The target was a helix-turn-helix domain-containing protein from Leuconostoc.

Target sequence: MNRLKELREKQKISLAKLSKILKNKYSQNPSPQTLMRYEKEENQPRTDIFESLADYFDVDPEYLVGWSDIKRKNAQ

Starting nanobody, numbered sequentially along the chain: QLQLVESGGGLVQAGGSMRLSCAASGSISTYVMGWHRQAPGKQRELVAAILFTAIKYDDSVKGRFTISRDNTKNTVYLQMNSLKVEDTAVYYCARSQNVGFANAYWGQGTQVTVSS

Folding the sequences together gives this model.
Amino acid sequence: MNRLKELREKQKISLAKLSKILKNKYSQNPSPQTLMRYEKEENQPRTDIFESLADYFDVDPEYLVGWSDIKRKNAQ
Amino acid sequence: QLQLVESGGGLVQAGGSMRLSCAASGSISTYVMGWHRQAPGKQRELVAAILFTAIKYDDSVKGRFTISRDNTKNTVYLQMNSLKVEDTAVYYCARSQNVGFANAYWGQGTQVTVSS
């Protein structure tokens, strides 16, 4: 399973809030229901939405998809 | 129905190289794609997976194998270098919505045989 739900809940934000963050910061418009489907792996996002989520949560792609336990391999 | 067709397998000497291809009959861009292998008498095991820019390798192939994809050709590749006899198996291409390959679609497989 990916870590999207875990990361969102650690920041204590709702799916609706995350949807607004993506719209306001990244000019992307996934609905809260669409984000829920990403969390459940019923759909995968488009590449640009995936990159925005990794950027917003400040994690490497491998951490976001659950293939690594290292949030960022080369944190500076 | 989605079809996944592997090609590029065959016989190769240990230390050699081989490139596998997996042509999909539909889009791959928003799916988890992977290569699994099954040696005689063993369970099918993950070799490599790719989702967007995220890549995972089994520890036994890290540094020797490279997974890549071309979304415009709906094709996934496995470049295999420094092949070992232990790499001998049937290699399967898979597509899934799930990073664990739950409910995956599988190809028919291509045999890779590494001789010493």

All structures and binding outcomes were computed rather than measured.

## Variant 1: V32T/A54E

Under V32T/A54E, predicted affinity fell far below that of the starting design, which remained the incumbent. Binder V32 and A54 had both touched target W67, and A54 also met target P61, E62 and V65. No reliable complex emerged, but a charged glutamate probably fitted poorly into the alanine's largely nonpolar niche.

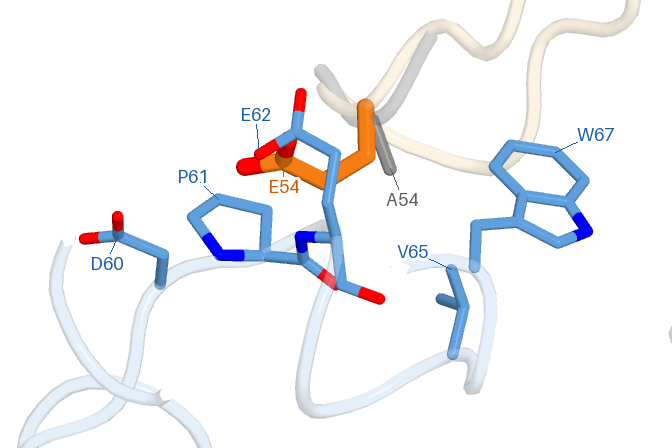
A54E is overlaid on the earlier pose near target P61, E62, V65 and W67, with the old side chain gray, the new one orange and target residues blue. The close-ups each come from a single predicted structure, whose polar contacts are dashed; the text counts only contacts that most of the models share.

## Variant 2: A49F/V99L

A49F/V99L produced much weaker predicted binding and was discarded. Binder A49 had rested against target W67, and binder V99 against target M1, E41 and W67. The variant could not be placed with confidence, perhaps because two enlarged side chains crowded the same tryptophan.

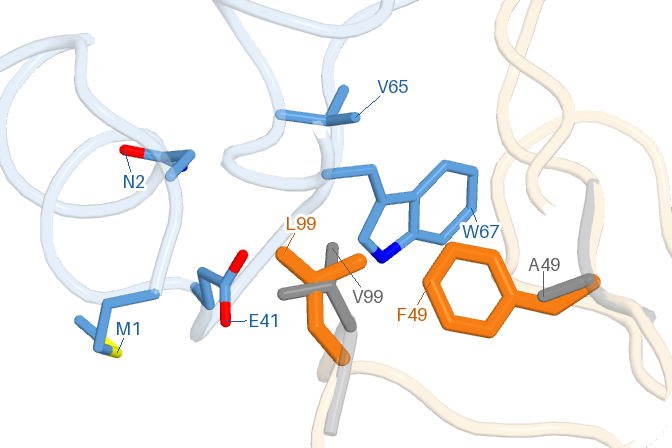
A49F/V99L is overlaid on the earlier pose beside target M1, E41 and W67.

## Variant 3: L51D/N98S

Were the binder to take on L51D/N98S, the predicted result would be a large loss of binding, so the incumbent stood. Binder L51 had contacted target Q44, V65 and W67, while binder N98 hydrogen-bonded to target E41. Burying aspartate's charge was plausibly costly, although no dependable structure showed this.

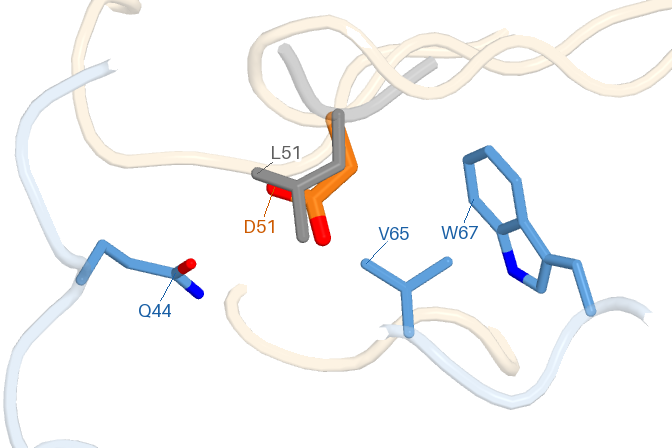
L51D is shown with target Q44, V65 and W67.

## Variant 4: N98E/V99T

Given N98E/V99T, the variant was expected to surpass the incumbent in binding, and it was carried forward. In CDR3, E98 touched target E41 without the former hydrogen bond. Binder T99 kept valine's contacts with target E41 and W67, and added hydrogen bonds to E41 and the backbone of target M1. Binder Q97 also gained contact with target E42 and N43. Threonine offers a hydroxyl in a valine-sized side chain, which may have suited this partly polar site, though neither mutation was tested alone.

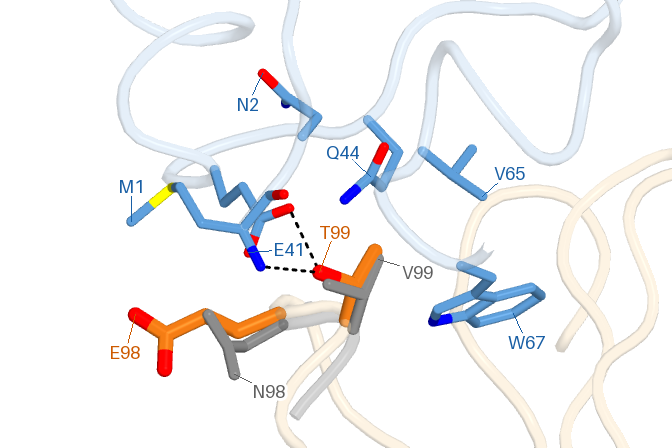
N98E/V99T is shown with target M1, E41 and W67.

## Variant 5: L51Q/Q97K

The predicted effect of L51Q/Q97K on binding was roughly neutral, and it was not retained. Binder Q51 hydrogen-bonded to target Q44 and still touched W67, but lost V65. Binder K97 kept its main-chain bond to target Q44 and bonded to the backbone of E42, while shedding glutamine's other contacts. Binder E98 also came near the like-charged target E41. Gains and losses apparently cancelled.

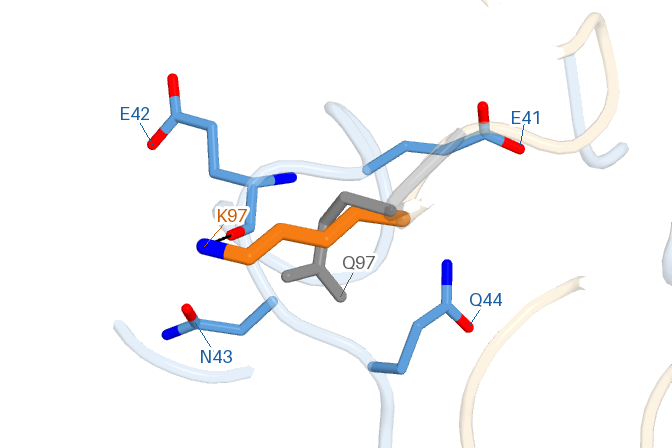
Q97K is shown with target E41, E42, N43 and Q44.

## Variant 6: L51S/T53V

Under L51S/T53V, computed affinity dropped sharply, leaving the incumbent in place. Binder T53 had only grazed target P61 and E62, whereas L51 had lain against target Q44, V65 and W67. Serine may have been too short to replace that leucine, but the binding geometry was unresolved.

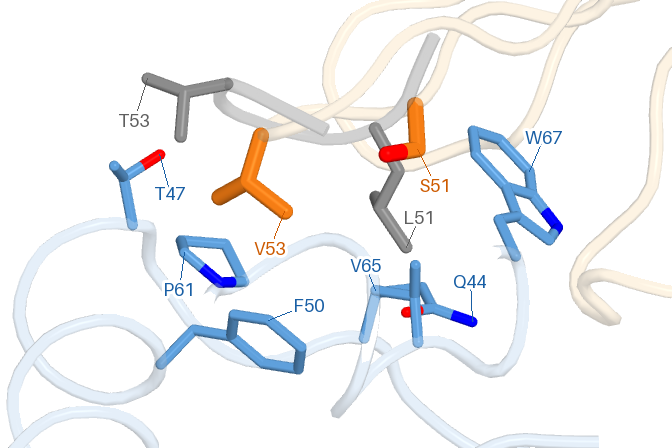
L51S/T53V is shown with target Q44, P61, V65 and W67.

## Variant 7: A49G/E98H

A49G/E98H produced tighter predicted binding and became the incumbent. Binder G49 gave up most of its contact with target W67, while H98 stayed against target E41. Binder T99 gained a hydrogen bond to the backbone of target V65, and binder Q97 lost contact with target E42. Removing a negative charge beside E41 plausibly helped, although the glycine's contribution could not be separated.

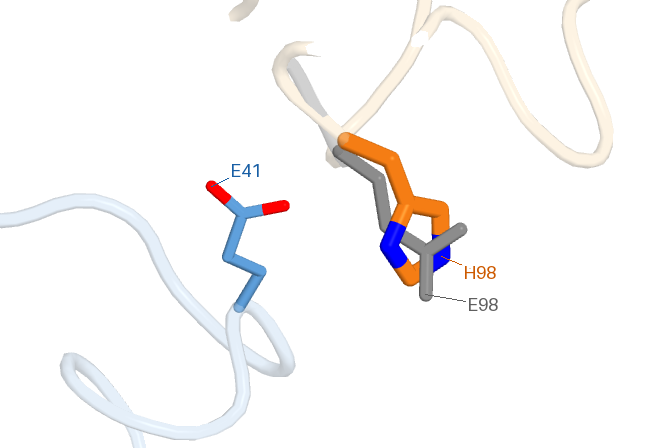
E98H is shown beside target E41.

## Variant 8: G49A/T99V

Were the binder to acquire G49A/T99V, a large loss of binding would be expected, and the pair was rejected. Binder A49 regained contact with target W67. Binder V99 still touched target M1, E41 and W67, but of threonine's hydrogen bonds it kept only the main-chain bond to E41. The missing hydroxyl seemed the likelier cause.

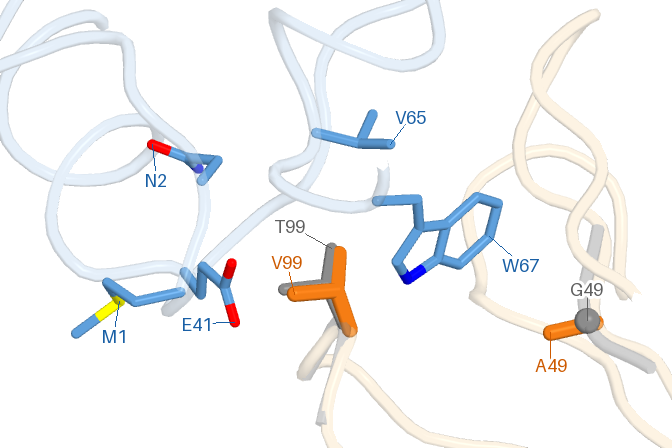
G49A/T99V is shown with target M1, E41, V65 and W67.

## Variant 9: L51I/F52L

Given L51I/F52L, the variant was expected to fall far short of the incumbent and was dropped. Binder F52 had covered target P45, T47 and F50, next to the patch held by binder L51. Both replacements preserved hydrophobicity, and without a trustworthy complex the contacts could not explain the loss.

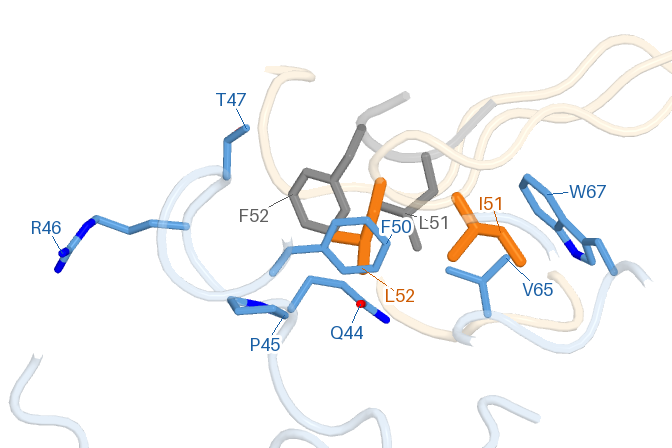
L51I/F52L is overlaid on the earlier pose near target Q44, P45, T47, F50 and W67.

## Variant 10: I50N/I55T

The modelled effect of I50N/I55T on binding was about neutral, so the incumbent was kept. Binder N50, like the isoleucine, merely brushed target W67, and binder T55 preserved the main-chain hydrogen bond to target E62. Neither isoleucine side chain appeared to contribute much to the interface.

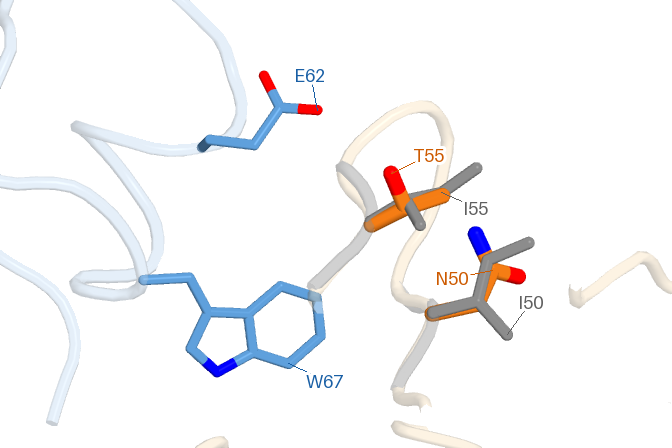
I50N/I55T is shown with target E62 and W67.

## Variant 11: I55Y/T99M

Under I55Y/T99M, predicted affinity fell steeply, and neither mutation was kept. Binder Y55 maintained the main-chain bond to target E62. Binder M99 lay against target E41, V65 and W67 but formed none of threonine's hydrogen bonds, and binder L51 lost target Q44. Nonpolar bulk apparently could not replace the polar network.

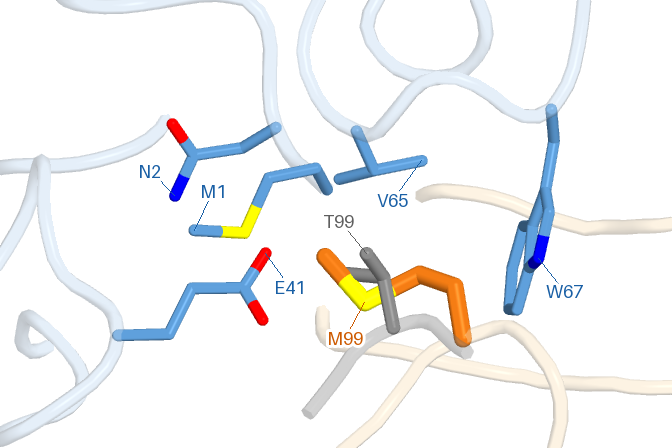
T99M is shown with target M1, E41, V65 and W67.

## Variant 12: I50Y/L51I

I50Y/L51I produced far weaker computed binding and was set aside. Binder I50 had scarcely reached target W67, while L51 had engaged target Q44, V65 and W67. The added ring or the altered branching may have disturbed CDR2, but the predicted arrangement was too uncertain to tell.

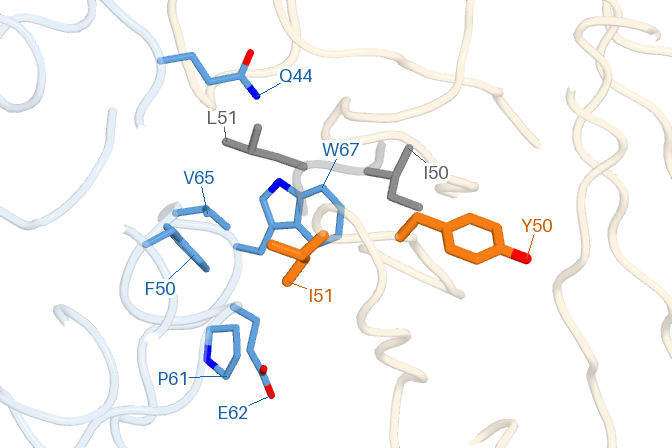
I50Y/L51I is shown with target Q44, V65 and W67.

## Variant 13: T53L/T99Y

Were the binder to carry T53L/T99Y, the predicted result would be a severe loss of binding, so the incumbent remained. Binder T53 had been peripheral, whereas T99 had hydrogen-bonded to target M1, E41, V65 and W67. No convincing complex was obtained; tyrosine was probably too large to place its hydroxyl where threonine's had been.

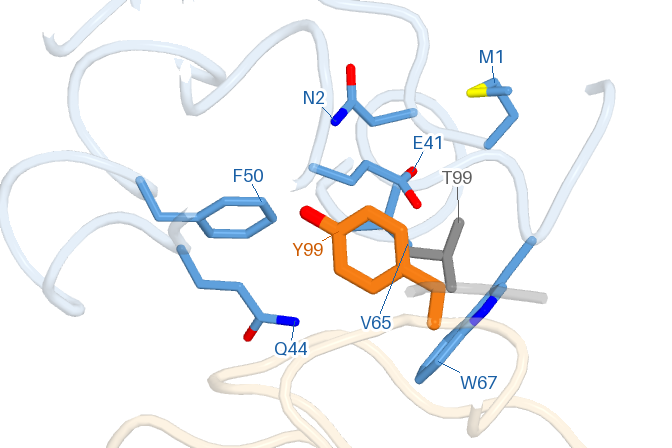
T99Y is shown with target M1, E41, V65 and W67.

## Variant 14: L51I/T99V

Given L51I/T99V, the variant was expected to bind less well than the incumbent and was not adopted. Binder I51 retained leucine's partners, and binder Q97 gained a bond to the backbone of target E42. Binder V99 kept its main-chain bonds to target E41 and W67 but lost the side-chain bonds to M1, E41 and V65, again implicating the hydroxyl.

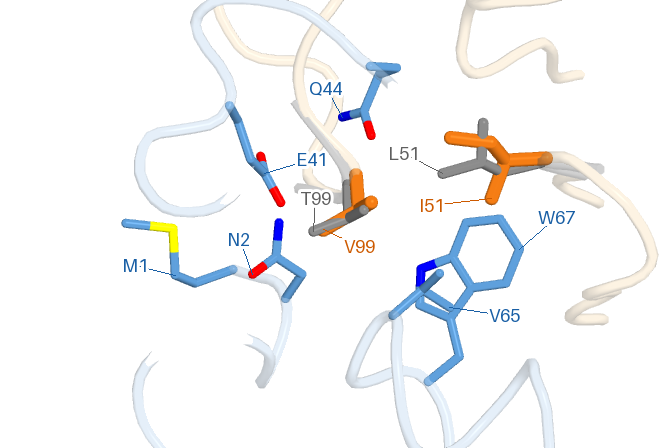
L51I/T99V is shown with target M1, E41, Q44, V65 and W67.

## Variant 15: G49A/F52V

The predicted effect of G49A/F52V on binding was favorable, making this variant the incumbent. Binder A49 restored contact with target W67, while V52 kept target T47 and F50 but released P45. In CDR1, T30 newly reached target R46, although binder T99 lost its bond to target V65. The compact valine may have let the loops settle differently, but the alanine could also have contributed.

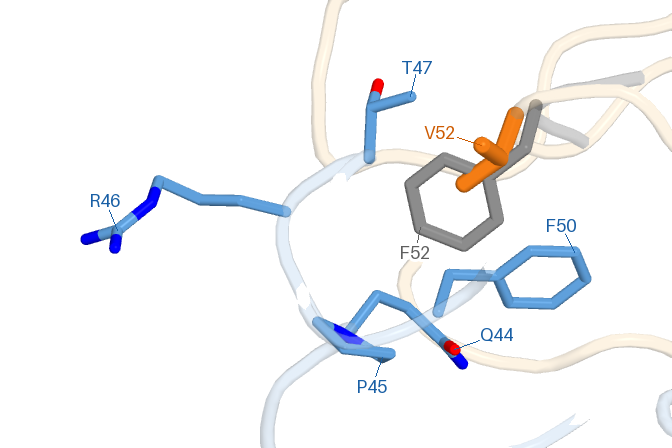
F52V is shown with target P45, R46, T47 and F50.

## Variant 16: T30I/V32W

Under T30I/V32W, modelled affinity went down markedly, and the incumbent held. Binder T30 had met target R46, and binder V32 had met target W67. The variant had no reliable placement, possibly because its new tryptophan needed far more room than the valine had occupied.

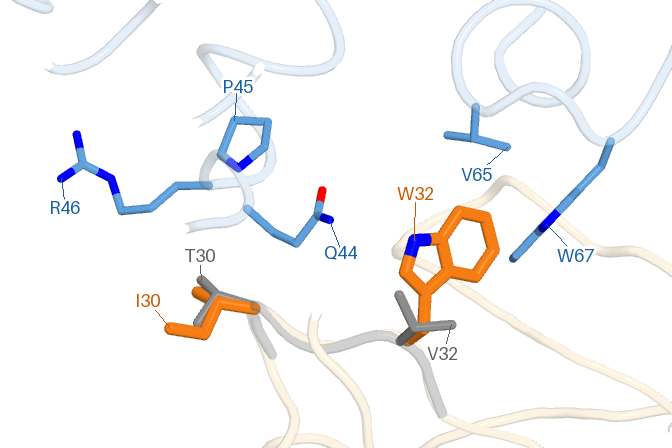
T30I/V32W is overlaid on the earlier pose near target R46 and W67.

## Variant 17: V52L/H98N

V52L/H98N produced much weaker predicted binding and was rejected. Binder L52 kept target F50 but exchanged T47 for P45, and binder N98 hardly reached target E41. Binder T30 lost target R46, and binder T99 lost its main-chain bond to target W67. These scattered losses suggested a shift across the interface, attributable to either mutation or both.

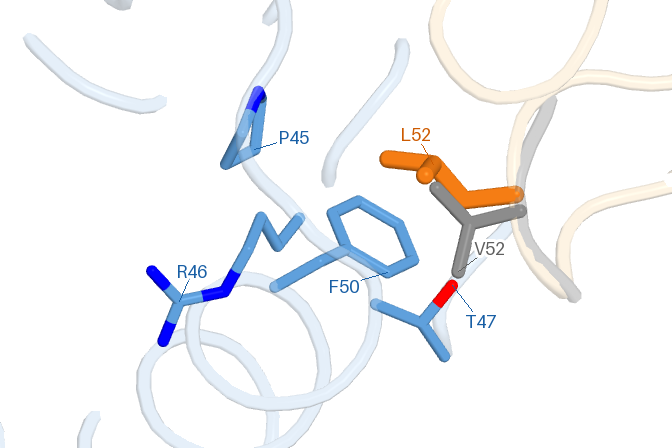
V52L is shown with target P45, R46, T47 and F50.

## The final design and the target's preferences

The best design was variant 15, predicted to bind far better than the starting nanobody, with a confidently modelled interface. Because position 49 had returned to alanine, its net mutations were F52V/N98H/V99T.

Final sequence: QLQLVESGGGLVQAGGSMRLSCAASGSISTYVMGWHRQAPGKQRELVAAILVTAIKYDDSVKGRFTISRDNTKNTVYLQMNSLKVEDTAVYYCARSQHTGFANAYWGQGTQVTVSS

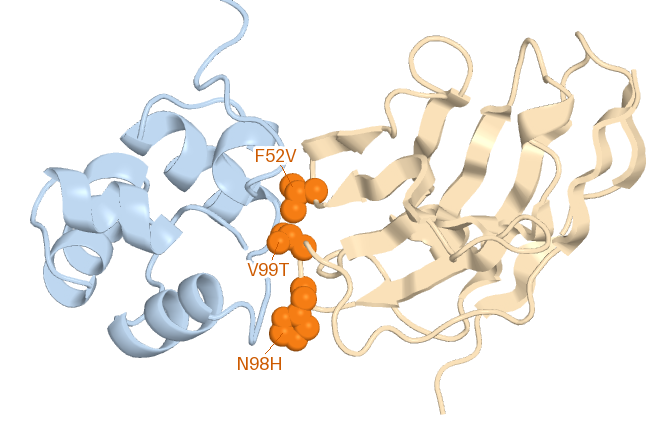
The final complex is shown with the target pale blue, the binder pale orange and the side chains that differ from the start as orange spheres.

The predictions favored a binder that surrounded target W67 with V32, A49, L51, A54, K56 and T99. Position 99 showed the most consistent preference, for a small side chain whose hydroxyl could bond to target M1 and E41; every variant that replaced this threonine fared worse. Histidine at binder position 98 was favored beside target E41, as was valine at 52 against target T47 and F50, with binder T30 reaching target R46. Binder positions 55 and 97 bonded through their main chains to target E62 and Q44, respectively, and tolerated some substitution.

The predictions disfavored added bulk at binder positions 32, 49 and 99, acidic residues at 51 and 54, and leucine at 52. At 51, glutamine was tolerated in place of leucine, whereas serine and isoleucine appeared only in poorer variants. Because mutations always came in pairs, these assignments remained inferences, but together they favored compact, mostly nonpolar side chains around target W67 and a closely fitted hydroxyl beside target E41.